Designing a minibinder against a YraN family protein

The target is a YraN family protein from Alicyclobacillaceae.

Target sequence: MGESFAAEYVERTMGWTILERNWRCQFGELDIVARHNDCIVAIEVKTRDQRRSFGTGAESVDARKRARLCRLLGVYLDRHIENSVCEARVDVIDIVTKRGVVVDFLHVFNAAEW

Starting binder sequence: RRPTRRERRRNAVRNVDPRETFRRLEALLAGLNARYELRSTRNDDGTFDVETDIVDVPEEKAAEAEDLLELYGDLVADYLERAARR

Computed backbone of the complex, before any changes:
């Protein structure tokens, strides 16, 4: 539900083109890869249910996770994007639901240094 | 008379192109490695409050960047409010 919601938001609200969902390689996976103009964005989607959530929930993205996402995006670009100049970045979308309804939606743009 | 929260939302996003709005924000921030975020939180009446934050933006660009991010946040909130009907 959360990944599908994020994908719909990306297409309908942002107007981006989704290139991949659940893209895998030997080093890991990317939840969503999207394109907007000359920018390729890898989007990590986090979803949790508020009824079982503890703490604030809005935690910073772990540095190791950010580095891994950047490496995976680099692999994707090398394999699938032939043009010499594309901007690339990693975003995070964090979604909290309560009984199937989105109650908190966080989009962190450029969440990892590229 | 003062517009309701829902009326302000609808007016803010009327005739706004999301792709152009985001394009303008990206062009403004090009080369700056700025970080920004948008949080939408649902109220009891089904509307969403939008909070925005942007850092590492030169002062001369800050007002325009904040305006564009706020407008973009209104688009996201409008989407979320409509999606809640499903």
């Amino acid at each position: 539900m959360g990944e599908s919601f994020a994908a719909e938001y990306v297409e309908r609200t942002m107007g981006w083109t989704i290139l991949e969902r659940n893209w895998r390689c030997q080093f890991g996976e990317l939840d969503i890869v999207a394109r907007h103009n000359d920018c390729i964005v890898a989007i990590e989607v986090k979803t949790r249910d508020q009824r079982r959530s503890f703490g604030t929930g809005a935690e910073s993205v772990d540095a190791r996770k950010r580095a891994r996402l950047c490496r995976l995006l680099g692999v994707y670009l090398d394999r699938h994007i032939e043009n010499s100049v594309c901007e690339a970045r990693v975003d995070v979308i964090d979604i909290v639901t309560k009984r199937g309804v989105v109650v908190d939606f966080l989009h962190v743009f450029n969440a990892a240094e590229w | 008379r003062r517009p309701t929260r829902r009326e302000r939302r609808r007016n803010a996003v009327r005739n706004v192109d999301p792709r152009e709005t985001f394009r303008r924000l990206e062009a403004l921030l090009a080369g700056l490695n700025a970080r920004y975020e948008l949080r939408s939180t649902r109220n009891d009446d089904g509307t969403f409050d939008v909070e925005t934050d942007i850092v590492d933006v030169p002062e001369e660009k800050a007002a325009e960047a904040e305006d564009l991010l706020e407008l973009y946040g209104d688009l996201v909130a409008d989407y979320l409010e409509r999606a809640a009907r499903r």

All structures and binding effects here are predictions from computer-modelled interfaces, not measurements.

The first mutant changes binder Glu26 to Tyr and Arg86 to Gln. Glu26 hydrogen-bonds to the target's His36 and forms a salt bridge with its Arg89, while Arg86 pairs with its Glu8. The change is predicted to weaken binding, and no reliable pose emerges. Removing two charge pairs is a plausible cause.

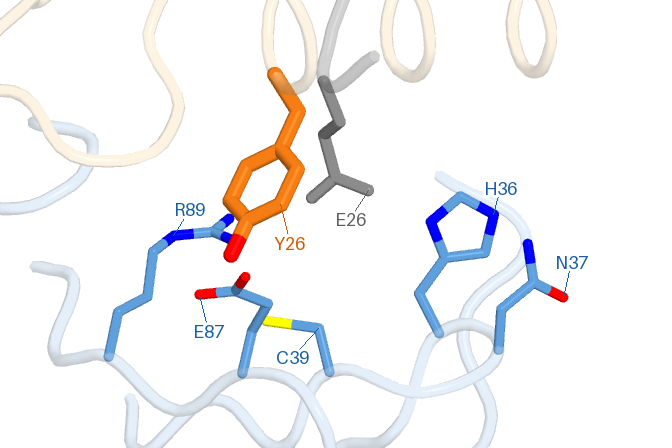
Glu26 to Tyr near target His36 and Arg89, with the old side chain gray, the new one orange and the target's residues blue. These views use one predicted model apiece and draw its polar contacts as dashes; the text follows the consensus of the predictions, so the two can differ.

Arg42, on the binder's first strand, lies against target Val101 and Val103 and shares a backbone hydrogen bond with the latter. Changing Arg42 to His is expected to reduce affinity. Histidine keeps both Val103 contacts but loses Val101, probably because it lacks arginine's reach.

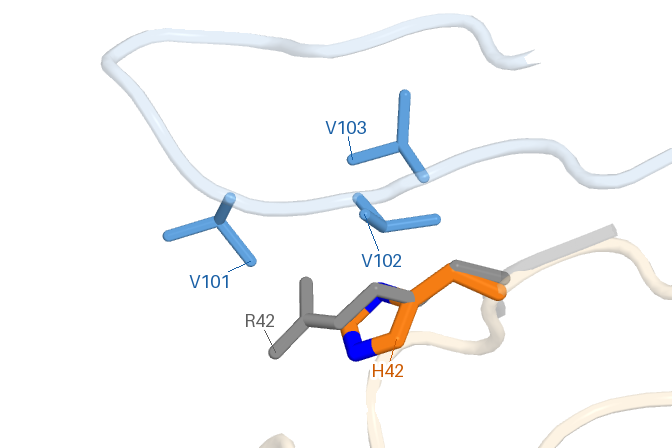
Arg42 to His beside target Val101 and Val103.

Next, Arg23 to Tyr, Tyr36 to Arg, Arg39 to Tyr and Arg42 to Met come together. Arg23 only grazes the target, but Tyr36 rests on its Phe109, Arg39 pairs with its Asp104, and Arg42 covers its two valines. This mutant is predicted to weaken binding greatly. Its placement is uncertain, and no single replacement can be blamed.

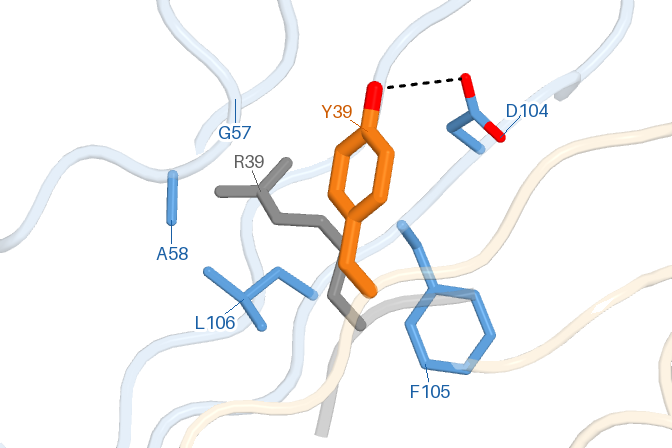
Arg39 to Tyr near target Asp104 and Leu106.

Arg42 to Pro alters the residue whose backbone bonds to target Val103. A large reduction in affinity is expected, with no dependable pose. Proline has no amide hydrogen and restricts the backbone, so it likely disturbs strand pairing.

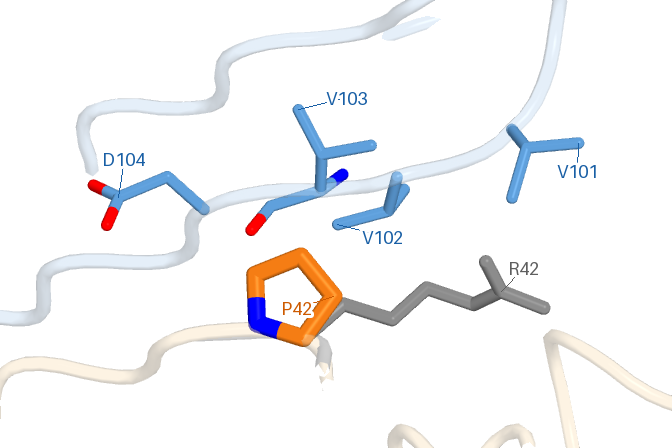
Arg42 to Pro, laid onto the earlier design's pose, beside target Val101 and Val103.

Tyr36 to Ile replaces a strand residue that meets target Phe109 through both backbone and side chain. Predicted binding is about unchanged. Isoleucine keeps both contacts, suggesting that another hydrophobic side chain can serve here. Like any mutant without a gain, it is set aside.

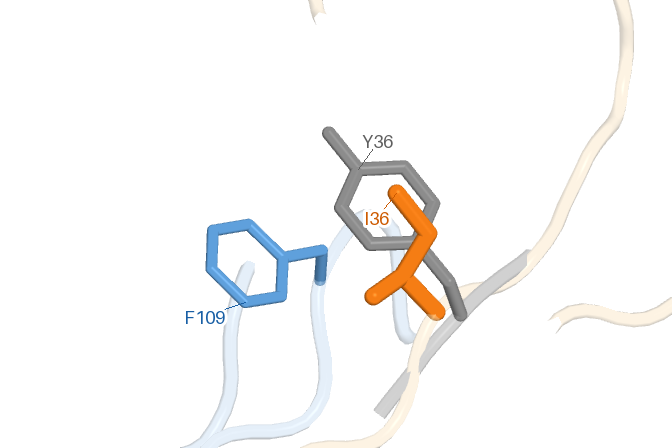
Tyr36 to Ile against target Phe109.

Tyr79, in the binder's third helix, covers Phe5, Glu8, Tyr9 and Thr13 on a target helix. Changing Tyr79 to Val is expected to leave affinity much the same. Valine touches only Thr13, so the contacts do not explain this tolerance.

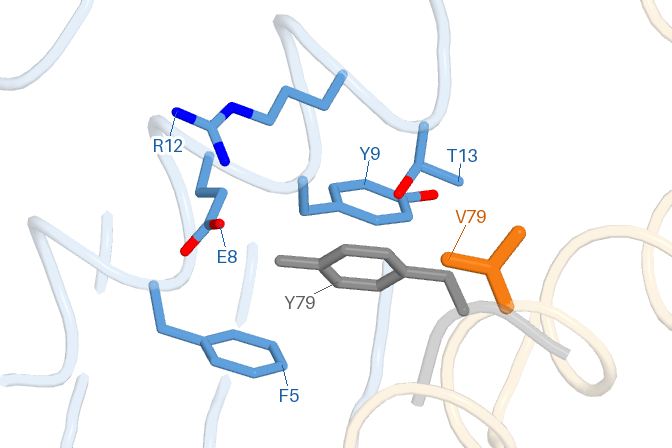
Tyr79 to Val facing target Phe5, Glu8, Tyr9 and Thr13.

In the same binder helix, Tyr72 to Arg is combined with Leu75 to Tyr. Tyr72 hydrogen-bonds to target Tyr9 and leans on Met14, while Leu75 brushes Thr13. Weaker binding is predicted, and the pose is uncertain. A charge beside the nonpolar methionine or crowding at 75 could be responsible.

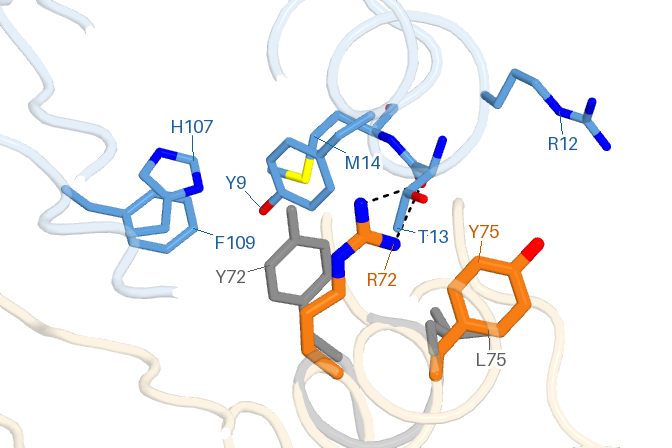
Tyr72 to Arg and Leu75 to Tyr near target Tyr9, Thr13 and Met14.

Binder Arg35 hydrogen-bonds to the backbone of target Asn110 and sits near the target's like-charged Arg66. With Arg35 to Thr, expected affinity hardly moves. Threonine keeps the bond and removes the charge, so any repulsion seems to matter little.

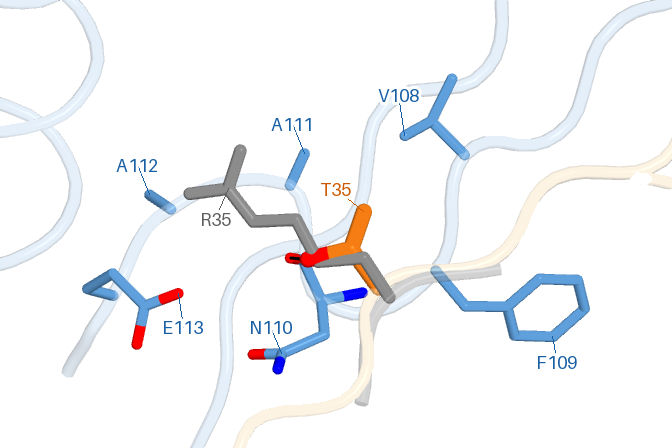
Arg35 to Thr beside target Asn110.

Arg42 to Asn puts a short polar group where arginine lies across target Val101 and Val103. Binding is predicted to weaken sharply, and no trustworthy pose is found. As with histidine and proline, a shorter side chain may leave the valines poorly covered.

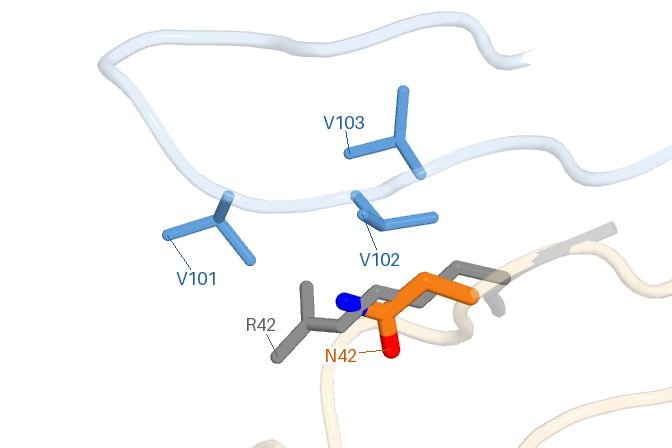
Arg42 to Asn near target Val101 and Val103.

Another mutant carries Arg23 to Lys, Ala34 to Leu, Glu37 to Asp and Leu75 to Val. The Ala34 backbone bonds to target Asn110, Glu37 touches target Leu106 and Val108, and the other two make glancing contact. No real change in affinity is expected. Asp37 retains Val108, while the other three have no stable partner. The binder shifts, and new packing on target Phe105 and Thr13 may offset the losses.

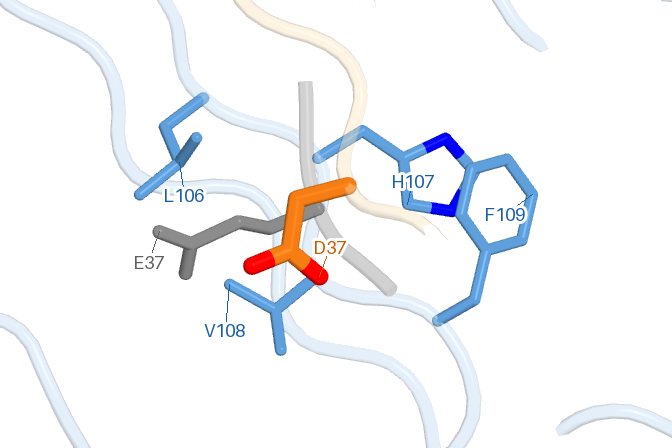
Glu37 to Asp near target Leu106 and Val108.

Glu37 to Val makes the strand residue over target Leu106 and Val108 nonpolar. Predicted binding stays level. Valine contacts Val108 and Trp114 of the target, apparently an even trade.

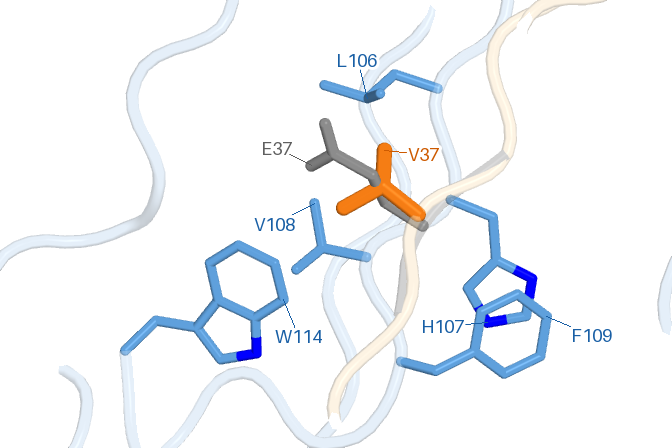
Glu37 to Val among target Leu106, Val108 and Trp114.

Arg35 to Thr now accompanies Ser40 to Ile. Arg35 bonds to target Asn110, and Ser40 pairs with the backbone of target Phe105. The combination is expected to reduce affinity. Ile40 adds packing on Phe105, but the binder moves, Thr35 loses the Asn110 bond, and binder Phe22 leaves target Trp16 and Phe109. Since Thr35 alone was neutral, isoleucine, which branches close to the backbone, may fit poorly, alone or in this pairing.

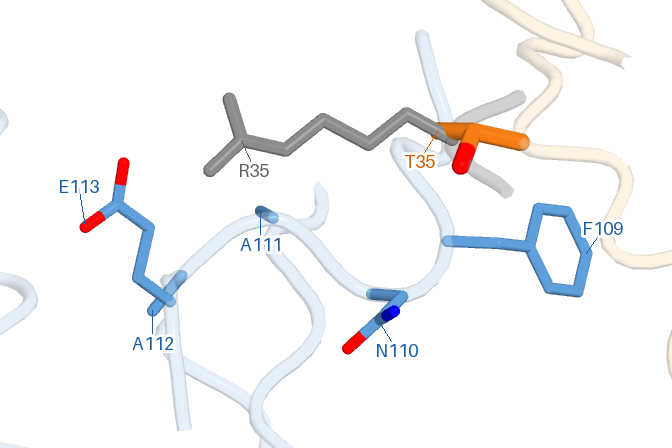
Arg35 to Thr near target Phe109 and Asn110.

Arg39 to His changes a binder residue that forms a salt bridge with target Asp104 and lies on Leu106. Binding is predicted to hold steady. Histidine touches both and hydrogen-bonds to the aspartate, which seems an adequate substitute for the charge pair.

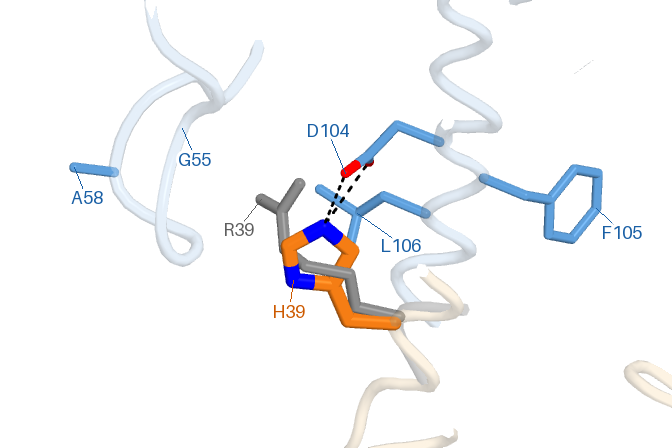
Arg39 to His beside target Asp104 and Leu106.

Tyr79 to Trp enlarges the ring over target Phe5, Glu8, Tyr9 and Thr13. This is predicted to strengthen binding, and the mutant becomes the best design so far. Tryptophan touches the same four residues, and binder Leu38 gains contact with target Phe109. The broader ring may fit this patch especially well, though valine's neutral result shows that size is no simple guide.

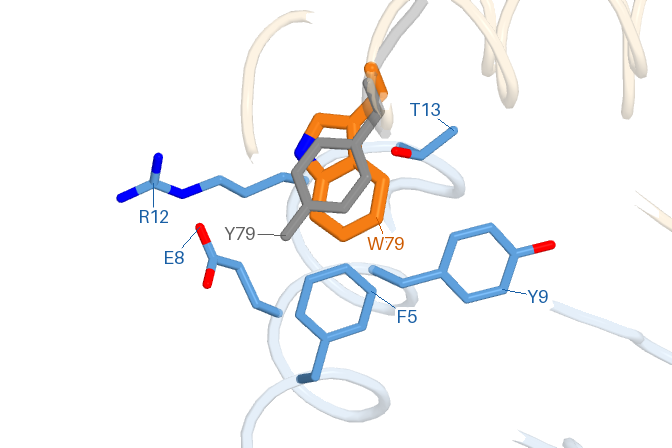
Tyr79 to Trp over target Phe5, Glu8, Tyr9 and Thr13.

With Trp79 in place, Thr41 to Val is joined by Phe48 to Val. Thr41 hydrogen-bonds to target Asp104, while Phe48, on the binder's second strand, skims target Val102. Affinity is expected to fall steeply. Val41 makes only faint contact and Val48 none that lasts. The missing hydroxyl may be the cause, or the lost ring may have supported the binder's own fold.

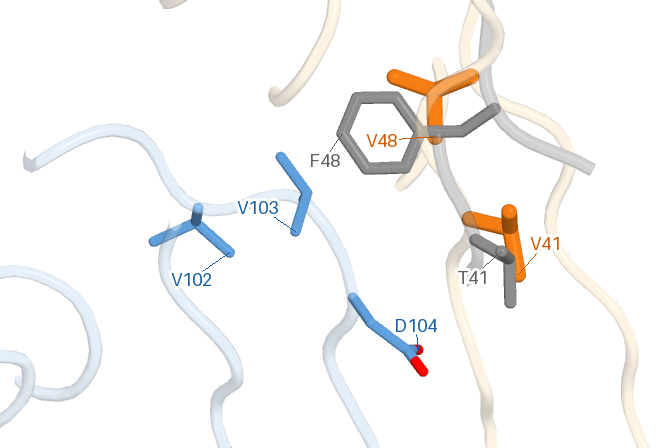
Thr41 to Val and Phe48 to Val near target Val102, Val103 and Asp104.

The next mutant has Glu26 to Gln and Val76 to Tyr. Glu26 engages target His36 and Arg89, and Val76 sits against target Tyr9 and Phe105. Much weaker binding is predicted, without a credible pose. Glutamine gives up the charge and tyrosine may overfill the space, but their effects cannot be separated.

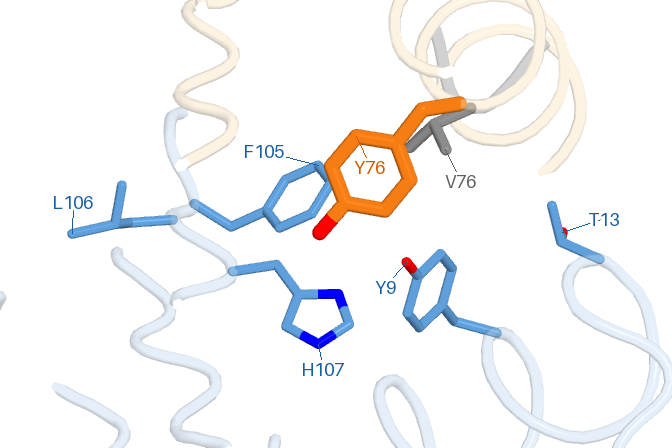
Val76 to Tyr near target Tyr9 and Phe105.

Phe22 to Tyr is paired with Ser40 to Leu. Phe22, in the binder's second helix, contacts target Trp16, His36 and Phe109, while Ser40 meets target Phe105 through the backbone. Together they are expected to enhance affinity, and both join Trp79 in the best design so far. Tyr22 packs against Met14, Trp16 and Phe109 and hydrogen-bonds to Arg89 of the target. Leu40 keeps the backbone bond and adds packing on Phe105. Either could help, and leucine, branching farther out, may fit more easily than isoleucine.

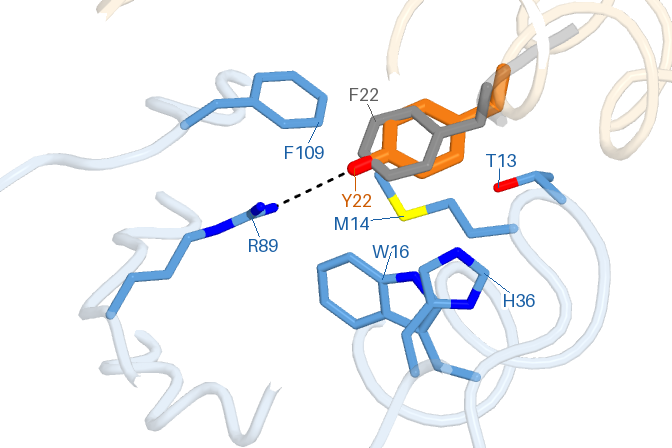
Phe22 to Tyr among target Met14, Trp16, Arg89 and Phe109.

On that design, the third helix receives Ala62 to Arg, Tyr72 to Phe, Ala83 to Leu and Arg85 to Glu. Only Tyr72 has steady contacts, here touching target Thr13 and Met14 and hydrogen-bonding to the threonine. The set is predicted to strengthen binding, and all four are kept. Phe72 preserves the packing without the hydroxyl, Leu83 reaches target Phe5, and Arg62 and Glu85 have no steady target partner. Extra hydrophobic contact is a likely contributor, but no replacement is tested alone.

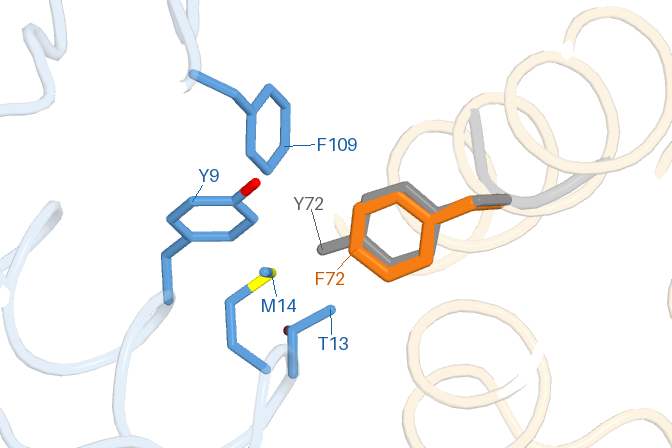
Tyr72 to Phe beside target Thr13 and Met14.

This mutant is the best design overall, with a confidently modelled interface and far stronger predicted binding than the start.

Final binder sequence: RRPTRRERRRNAVRNVDPRETYRRLEALLAGLNARYELRLTRNDDGTFDVETDIVDVPEEKRAEAEDLLELFGDLVADWLERLAER

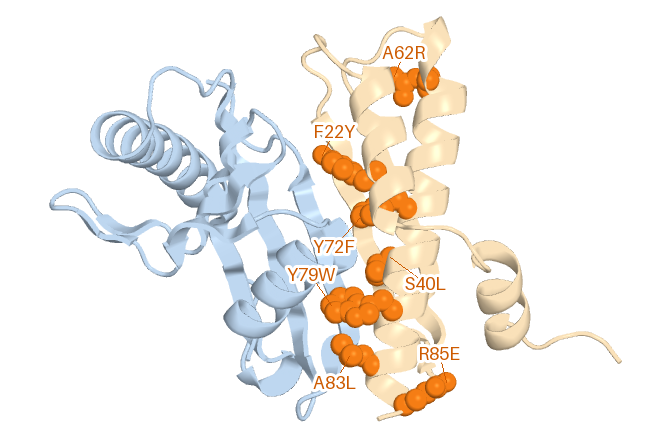
The final complex, with the target pale blue, the binder pale orange and side chains that differ from the start as orange spheres.

The predictions favor a binder strand whose residues 36, 38, 40 and 42 pair with the backbone of target Phe109, His107, Phe105 and Val103. Along it, they favor a hydrophobic side chain at 36, hydrogen-bond donors at 39 and 41 for target Asp104, and the long arginine at 42. Positions 35 and 37 are more forgiving.

In the binder's helices, the predictions favor Trp79 over the target's Phe5 and Tyr9, with nonpolar Phe72, Val76, Leu80 and Leu83 along the same target helix, and Tyr22 and Glu26 near target His36 and Arg89. Tyr22, Leu40, Phe72 and Leu83 are supported only in combination.

The clearest thing to avoid is histidine, asparagine or proline at 42. Combinations that remove the charge at 26 or the hydroxyl at 41, or introduce Ile40, Arg72 or Tyr76, are also predicted to weaken binding, though the individual causes remain uncertain.